The target was a bacterial helix-turn-helix domain-containing protein.

Target sequence: MAKQPIYLTKEEREFVENYAKNGSHNAHLITRAKILLTLDRTGKKDHMRISRTAERHDVSRNTVYNIIDDFHNSKDITEFLTRKKRETPPVPAKIDGEVEAHIIALACSEVPEGYSRWTVRLIAEKAVELKIIDSISYVSVHHILKKHNLSLI

Starting minibinder: GYREAIGDFRALHQKLKKSYDAEAARQAIEEFHEKYRSSMSISAENHFMSVLYEALEKVEEREARALAQ

Structure prediction before any mutation:
């Protein structure tokens, strides 16, 4: 689905550009900054597609999607660059017994319209959509399914 | 706890997927509900029961088709 476009203010763009130039920053964070600059539509007639952005920066498309979500869920550009990565806002993801029960129930339910089968990624997306948890990685979903001996066939 | 409820839920759901006996299925669902109603949050309980009643509908459909043959 289309993501909300990114428009950086002059101050934000300058900050991110300077951040990306500083080789002492963690390489992962420098890459995040560069991807954000590529996604910035300010002053551009065209925008680069998600797949092309991912290819240009040698990252997965999911990484680019997460960066977009992180930007829109951060209160300011400093938070975006200085925090450990999160896919969701300040409510931390907690995977307790209740969340595990919901994940298993979801995996056993009917597949959503438009899909042929459940995947760990689809379960993770639906769990967040249904407000079961604020965020959950597909790796965590995989672990939960494996823990309870559930195979997505 | 949740671990036991999840395990029993999965086992029951697997049995329902292959069942042709709607009355036995309904009874098994009620027994699961009674066993675990005080051990789960209302949210988890509702989710489990929703999935089990969907499975029960499929058992009823299977039973009806088998009787029509």
């Amino acid at each position: 689905m289309a993501k909300q476009p990114i428009y950086l203010t002059k101050e934000e763009r300058e900050f991110v550009e300077n951040y990306a130039k500083n080789g002492s920053h963690n390489a992962h964070l420098i890459t995040r900054a560069k991807i954000l600059l590529t996604l910035d539509r300010t002053g551009k007639k065209d925008h680069m597609r998600i797949s092309r952005t991912a290819e240009r920066h040698d990252v997965s498309r999911n990484t680019v999607y997460n960066i977009i979500d992180d930007f829109h869920n951060s209160k300011d550009i400093t938070e975006f660059l200085t925090r450990k990565k999160r896919e969701t806002p300040p409510v931390p993801a907690k995977i307790d017994g209740e969340v595990e029960a919901h994940i298993i129930a979801l995996a056993c339910s009917e597949v959503p319209e438009g899909y042929s089968r459940w995947t760990v990624r689809l379960i993770a997306e639906k769990a967040v959509e249904l407000k079961i948890i604020d965020s959950i990685s597909y790796v965590s979903v995989h672990h939960i399914l494996k823990k309870h001996n559930l195979s997505l066939i | 706890g949740y671990r036991e409820a999840i395990g029993d839920f999965r086992a029951l759901h697997q049995k329902l997927k292959k069942s042709y006996d709607a009355e036995a299925a309904r009874q098994a669902i009620e027994e699961f509900h009674e066993k675990y109603r005080s051990s789960m949050s209302i949210s988890a309980e509702n989710h489990f029961m929703s999935v089990l009643y969907e499975a029960l509908e499929k058992v009823e459909e299977r039973e009806a088709r088998a009787l029509a043959q």

All structures and outcomes here reflect how a predictive model saw the interface, and none was measured at the bench.

The first mutant, Q27E/F48M, changed the binder's second and third helices. Q27, in helix 2, had no consistent contact with the target, while F48, in helix 3, rested on the target's A101 and A105. The pair came out ahead of the starting design in the prediction and became the template, the design on which further replacements were made and against which they were judged. E27 stayed clear of the target, and M48 kept A101 but no longer reached A105. A flexible methionine may settle against this helix more easily than a rigid ring, but the replacements were never tested apart, so neither can claim the gain.

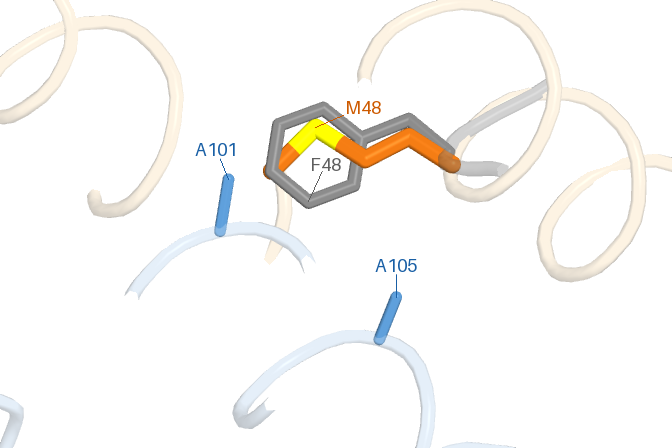
F48M beside the target's A101 and A105, with the old side chain in gray, the new one in orange and target residues in blue. Each close-up shows one of several predicted models, with close polar atoms joined by dashes; only those that persist from model to model count as bonds in the text.

I6F altered helix 1 of the binder, where I6 nestled among the target's E100, A101, I104 and H148. Predicted affinity fell sharply, and the template was kept. The model could no longer place the binder with confidence, leaving no new contacts to read. Phenylalanine is hydrophobic like isoleucine, so shape was the likelier problem: a broad, flat ring may not fit a site suited to a compact, branched side chain.

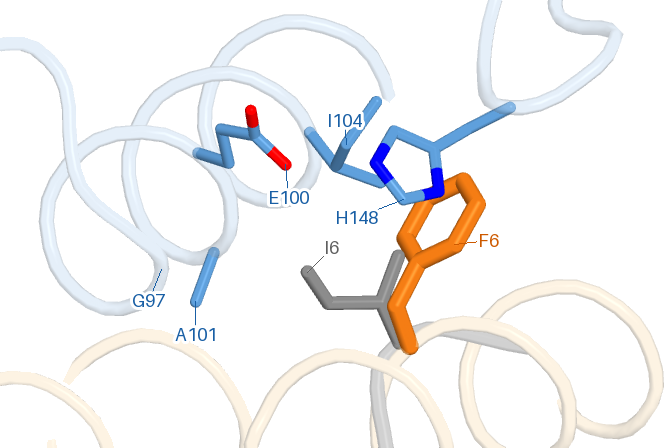
I6F, with the mutant laid onto the template's pose, among the target's G97, E100, A101, I104 and H148.

One turn earlier in the same helix, Y2N replaced a tyrosine that lay over the target's G97, E98 and A101. This mutant was far less likely to bind, by the model, and was dropped. No dependable pose emerged. Glycine and alanine leave a shallow, open patch on a helix that an aromatic ring can cover, and a short, polar asparagine probably left it bare.

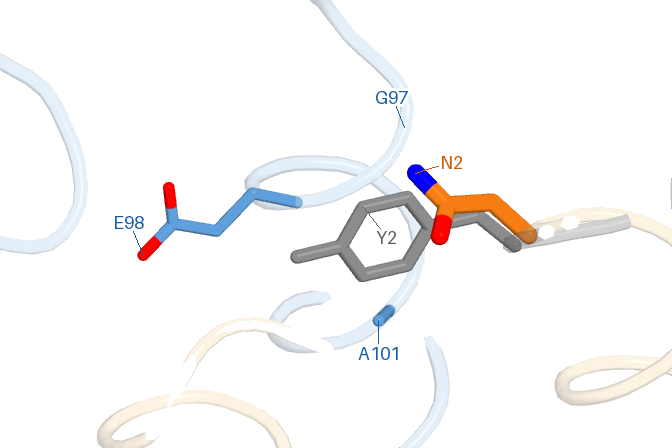
Y2N, superimposed on the template's pose, with the target's G97, E98 and A101.

H47, in the binder's third helix, formed a hydrogen bond with the target's H102 and also leaned on H102, A105 and L106. With H47W, the modelled interface deteriorated badly, so histidine stayed. The mutant's position on the target was uncertain. Tryptophan can donate a hydrogen bond, but its larger ring system holds the donor in a different place, and it may have been unable to reproduce histidine's pairing with H102.

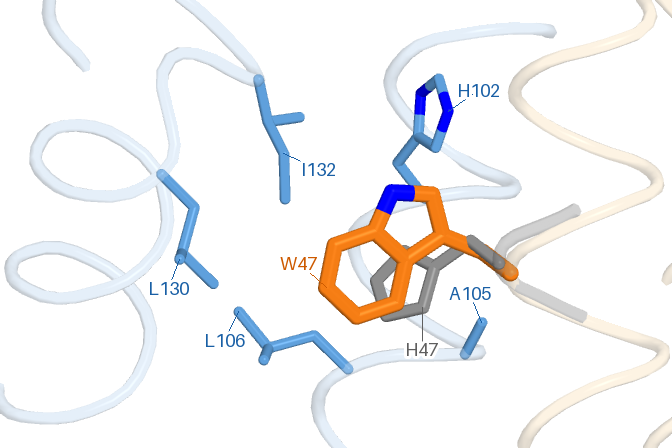
H47W near the target's H102, A105, L106, L130 and I132.

R10M changed a helix 1 arginine that hydrogen-bonded to the backbone of the target's H148 and N149 and touched L150. The mutant outperformed the template in silico and took its place. M10 gave up the hydrogen bonds and lay against I104, H148 and L150. This corner of the target offers a largely nonpolar surface, and covering it with methionine was presumably worth more than polar bonds that must compete with water.

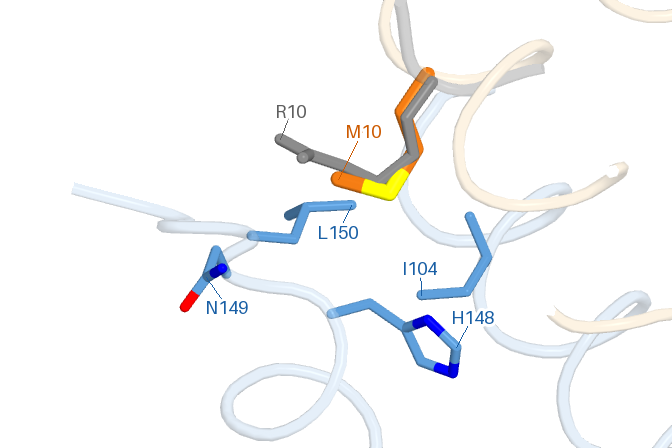
R10M with the target's I104, H148, N149 and L150.

I6R/H47L combined replacements in helices 1 and 3. The binder's I6 had been seated against the target's E100, A101, I104 and H148, and its H47 had bonded to H102 while touching A105 and L106. The mutant came out far behind in the prediction and was discarded. It had no reliable placement. Arginine would bring a long, charged chain into a mostly nonpolar site, and leucine has no side-chain group that can hydrogen-bond to H102. Either or both could have caused the loss.

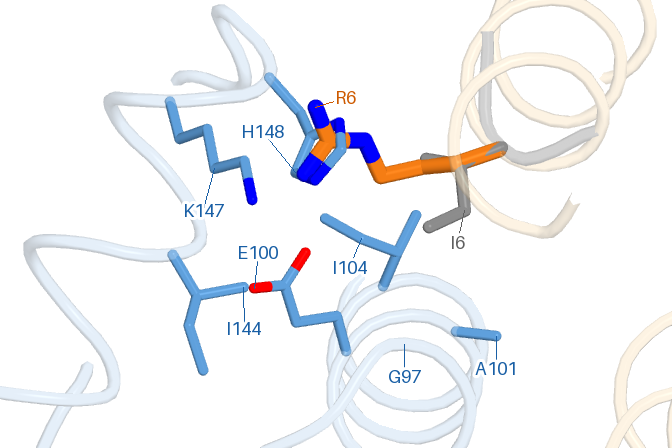
I6R, laid onto the template's pose, with target residues including E100, I104, K147 and H148.

The mutant I6Q/V51A again replaced the isoleucine beside the target's I104 and H148, this time along with a helix 3 valine that touched the target's A105, C108 and S109. It underperformed by a wide margin in silico, and neither replacement was kept. The model settled on no convincing complex. Glutamine makes position 6 polar and alanine shrinks position 51, so both plausibly weakened the nonpolar packing, in shares that cannot be separated.

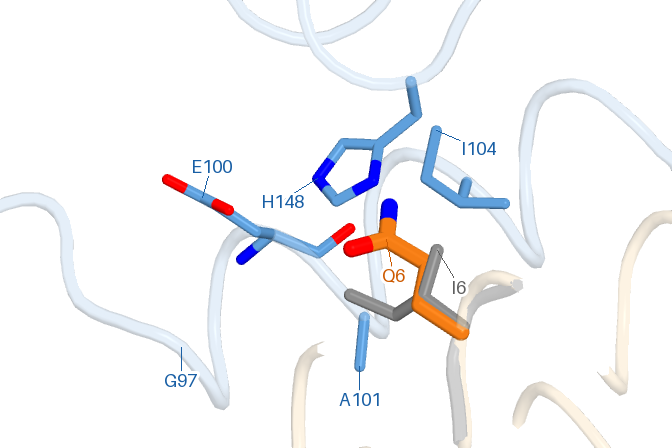
I6Q on the template's pose, surrounded by the target's G97, E100, A101, I104 and H148.

A44V enlarged a residue near the start of the binder's third helix that only grazed the target's E98, A101 and H102. Predicted affinity was essentially unchanged, and the template retained alanine. V44 made fuller contact with those same residues, but the binder's S41, in the preceding loop, stopped resting against E98. The gain and the loss may have cancelled, a reminder that more contact at one position need not improve the whole interface.

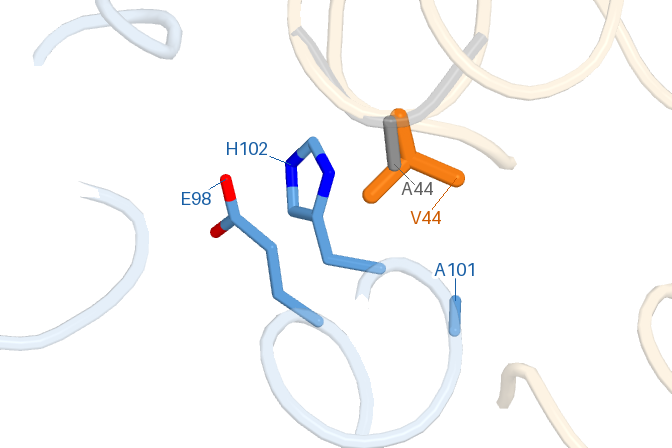
A44V with the target's E98, A101 and H102, the template laid onto the mutant's pose.

Y2N/M48A replaced the binder's tyrosine over the target's G97, E98 and A101 together with its methionine on A101. The modelled interface deteriorated severely, and the pair was set aside. The binder could not be positioned with any certainty. Both replacements took bulk away from the area around A101, but Y2N had already caused a large loss alone, so this mutant said little about alanine at position 48.

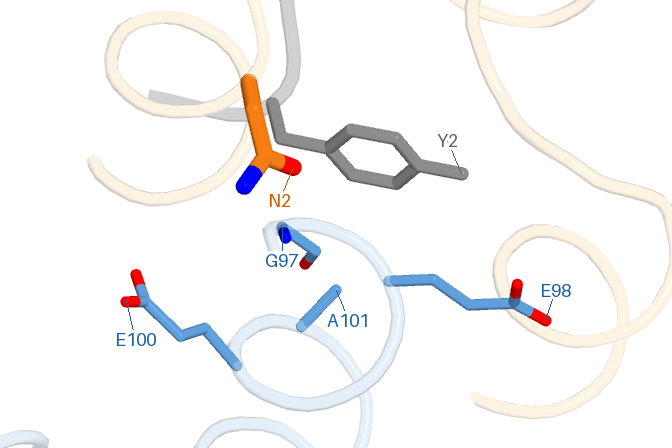
Y2N from this double mutant, overlaid on the template's pose, near the target's G97, E98, E100 and A101.

In R3W/V51L, one replacement removed a helix 1 arginine that sat near the target's similarly charged K147, and the other lengthened the valine facing the target's A105, C108 and S109. By the model, the mutant was much less likely to bind, and it went no further. No trustworthy pose was found. Any relief of charge repulsion was evidently not enough. Leucine may have crowded the target helix, or tryptophan may have been too bulky at position 3.

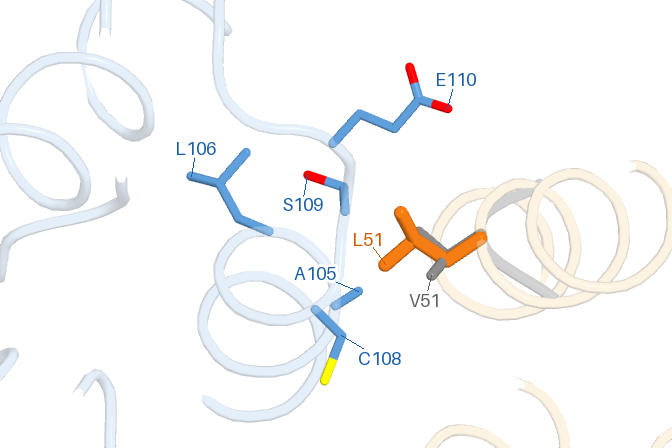
V51L, placed on the template's pose, facing the target's A105, L106, C108, S109 and E110.

V51M changed only the binder's valine against the target's A105, C108 and S109. Predicted affinity fell steeply, so valine remained. Again the complex was too uncertain to yield contacts. As a single replacement, this showed that position 51 was sensitive in its own right. The two chains probably come close here, with room for valine but not for a longer side chain. That reading agreed with the mutant containing leucine, while the one containing alanine left open whether something smaller would do.

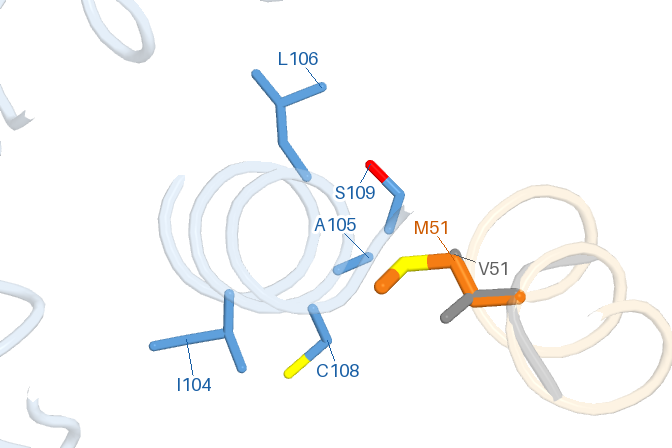
V51M, superimposed on the template's pose, with the target's I104, A105, L106, C108 and S109.

The binder's F9, in helix 1, spanned the target's I104, A105 and C108. The mutant F9V came out behind in the prediction, plainly though not drastically, and was not carried forward. V9 made no lasting contact with the target. Valine was apparently too short to reach the nonpolar surface that the ring had covered, so being hydrophobic was not sufficient.

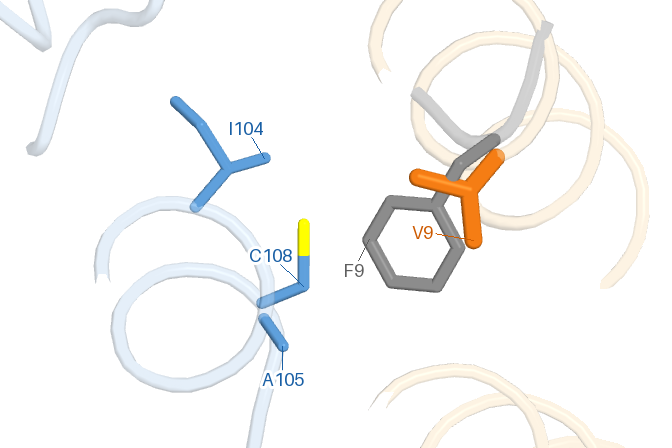
F9V opposite the target's I104, A105 and C108.

R3K exchanged one positive residue for another where the binder's first helix approached the target's K147. The mutant performed about as well as the template in silico, and R3 was left in place. K3 was no longer consistently near K147 or any other target residue. Since losing that like-charge approach brought no clear benefit, the repulsion was probably minor.

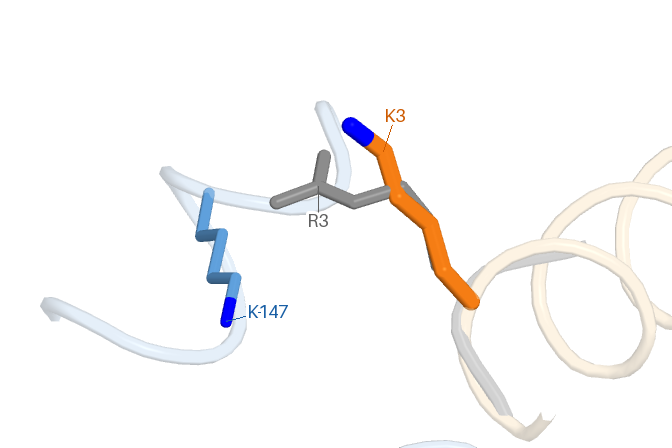
R3K and the target's K147.

H47F returned to the binder histidine that hydrogen-bonded to the target's H102 and lay against A105 and L106. The mutant fell far behind in the prediction and was rejected. F47 still touched H102, A105 and L106, but the hydrogen bond was gone. With the packing partners preserved, this was the clearest sign that the polar link mattered. A need for histidine's particular bonding geometry would also account for the mutants carrying tryptophan and leucine here.

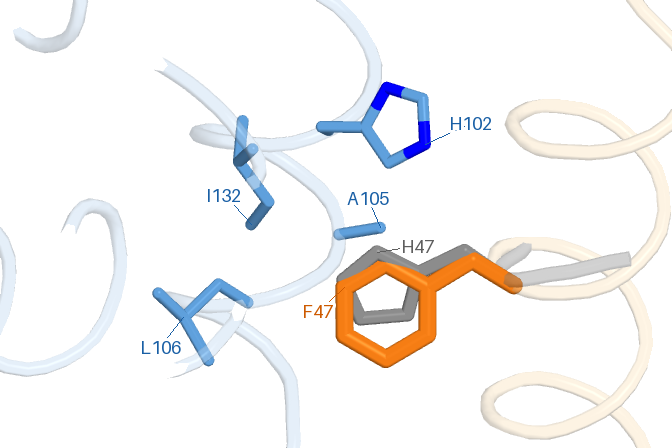
H47F beside the target's H102, A105, L106 and I132.

I6M/A44H replaced the binder's isoleucine among the target's E100, A101, I104 and H148, plus the alanine that brushed E98, A101 and H102. Predicted affinity dropped heavily, and the template stood. The model gave no credible arrangement of the two chains. Methionine may lack the branched shape that position 6 seemed to need, and histidine may be too large for a position that had accepted valine. The result did not distinguish between these explanations.

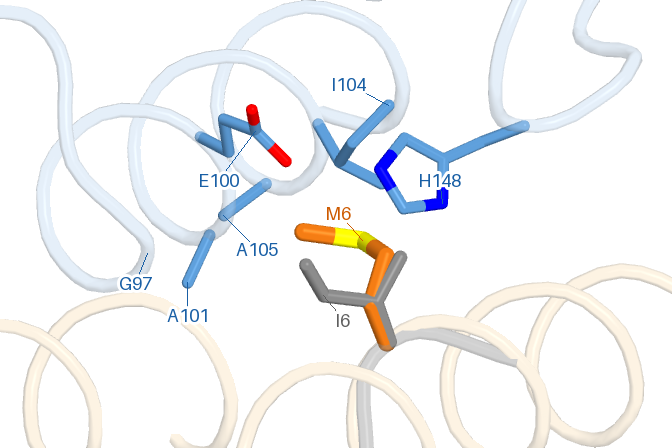
I6M, laid onto the template's pose, with target residues including E100, A101, I104 and H148.

E45T changed a residue in the binder's third helix that had no regular contact with the target. The modelled interface improved, and this mutant became the template. T45 did not engage the target either, but the pose shifted, and the binder's H33, in helix 2, came to rest on Y7, L8 and T9 in the target's N-terminal loop. That added surface may underlie the gain. The contacts did not reveal why the replacement moved the binder.

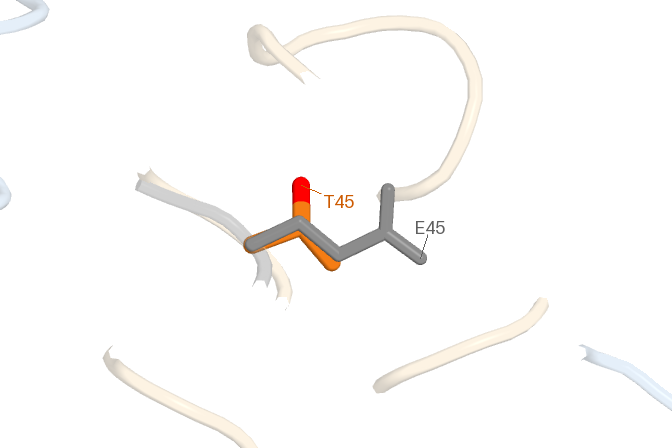
E45T, with the previous template laid onto the mutant's pose and no target residue near enough to be drawn.

R26D reversed the charge of a residue in the binder's second helix that only skimmed the target's G43. The mutant was far less likely to bind, by the model, and was not adopted. D26 had no persistent target contact, and the pose moved: the binder's H33 lost the target's L8 and T9, and its R3 drew away from K147. Weaker packing on the N-terminal loop may have contributed, though the slight contact of R26 itself did not explain so large a loss.

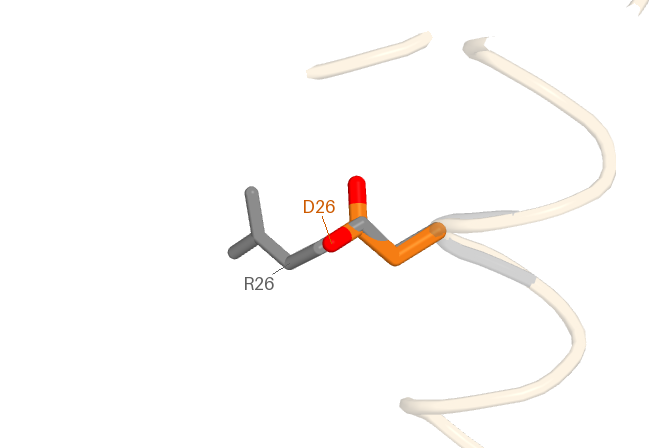
R26D, with the template laid onto the mutant's pose and no target residue within drawing range.

The best design overall was the template carrying R10M/Q27E/E45T/F48M. It came out far ahead of the starting design in the prediction, and its interface was modelled with confidence.

Final sequence: GYREAIGDFMALHQKLKKSYDAEAAREAIEEFHEKYRSSMSISATNHMMSVLYEALEKVEEREARALAQ

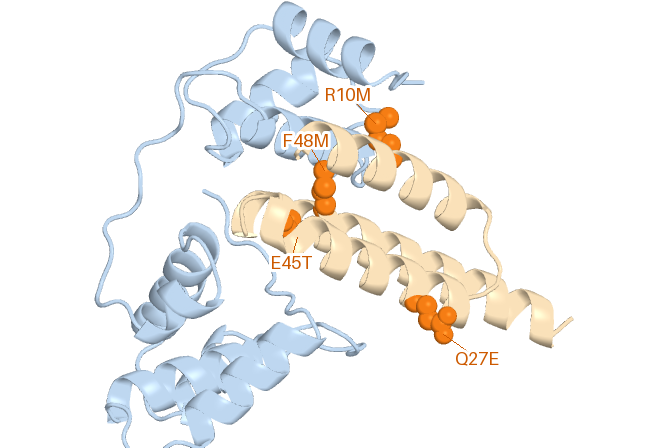
The whole final complex, with the target in pale blue, the binder in pale orange and the side chains that differ from the start as orange spheres.

Taken together, the predictions favored a binder whose first and third helices closely covered the target's helix from G97 to C108. In helix 1, they favored an aromatic Y2 over the target's G97 and A101, a compact, branched I6 between I104 and H148, a large F9 reaching I104, A105 and C108, and a nonpolar M10 beside L150. In helix 3, they favored H47 for its hydrogen bond to the target's H102 and a small V51 against A105, C108 and S109. M48 suited the surface at A101, though its benefit was never isolated.

Around this core, the final model showed the binder's H33, N46, M49, S50 and Y53 gathered on the target's Y7, and salt bridges from the binder's R37, K58 and E60 to the target's E12, E110 and K45, respectively. None of these binder residues was tested by replacement. Lysine at binder position 3 and valine at 44 were tolerated without gain, and the predictions preferred T45 and R26 even though neither made much direct contact. They argued against shrinking the aromatics at positions 2 and 9, putting a ring at 6, lengthening 51, placing aspartate at 26, or trading H47 for a more hydrophobic residue.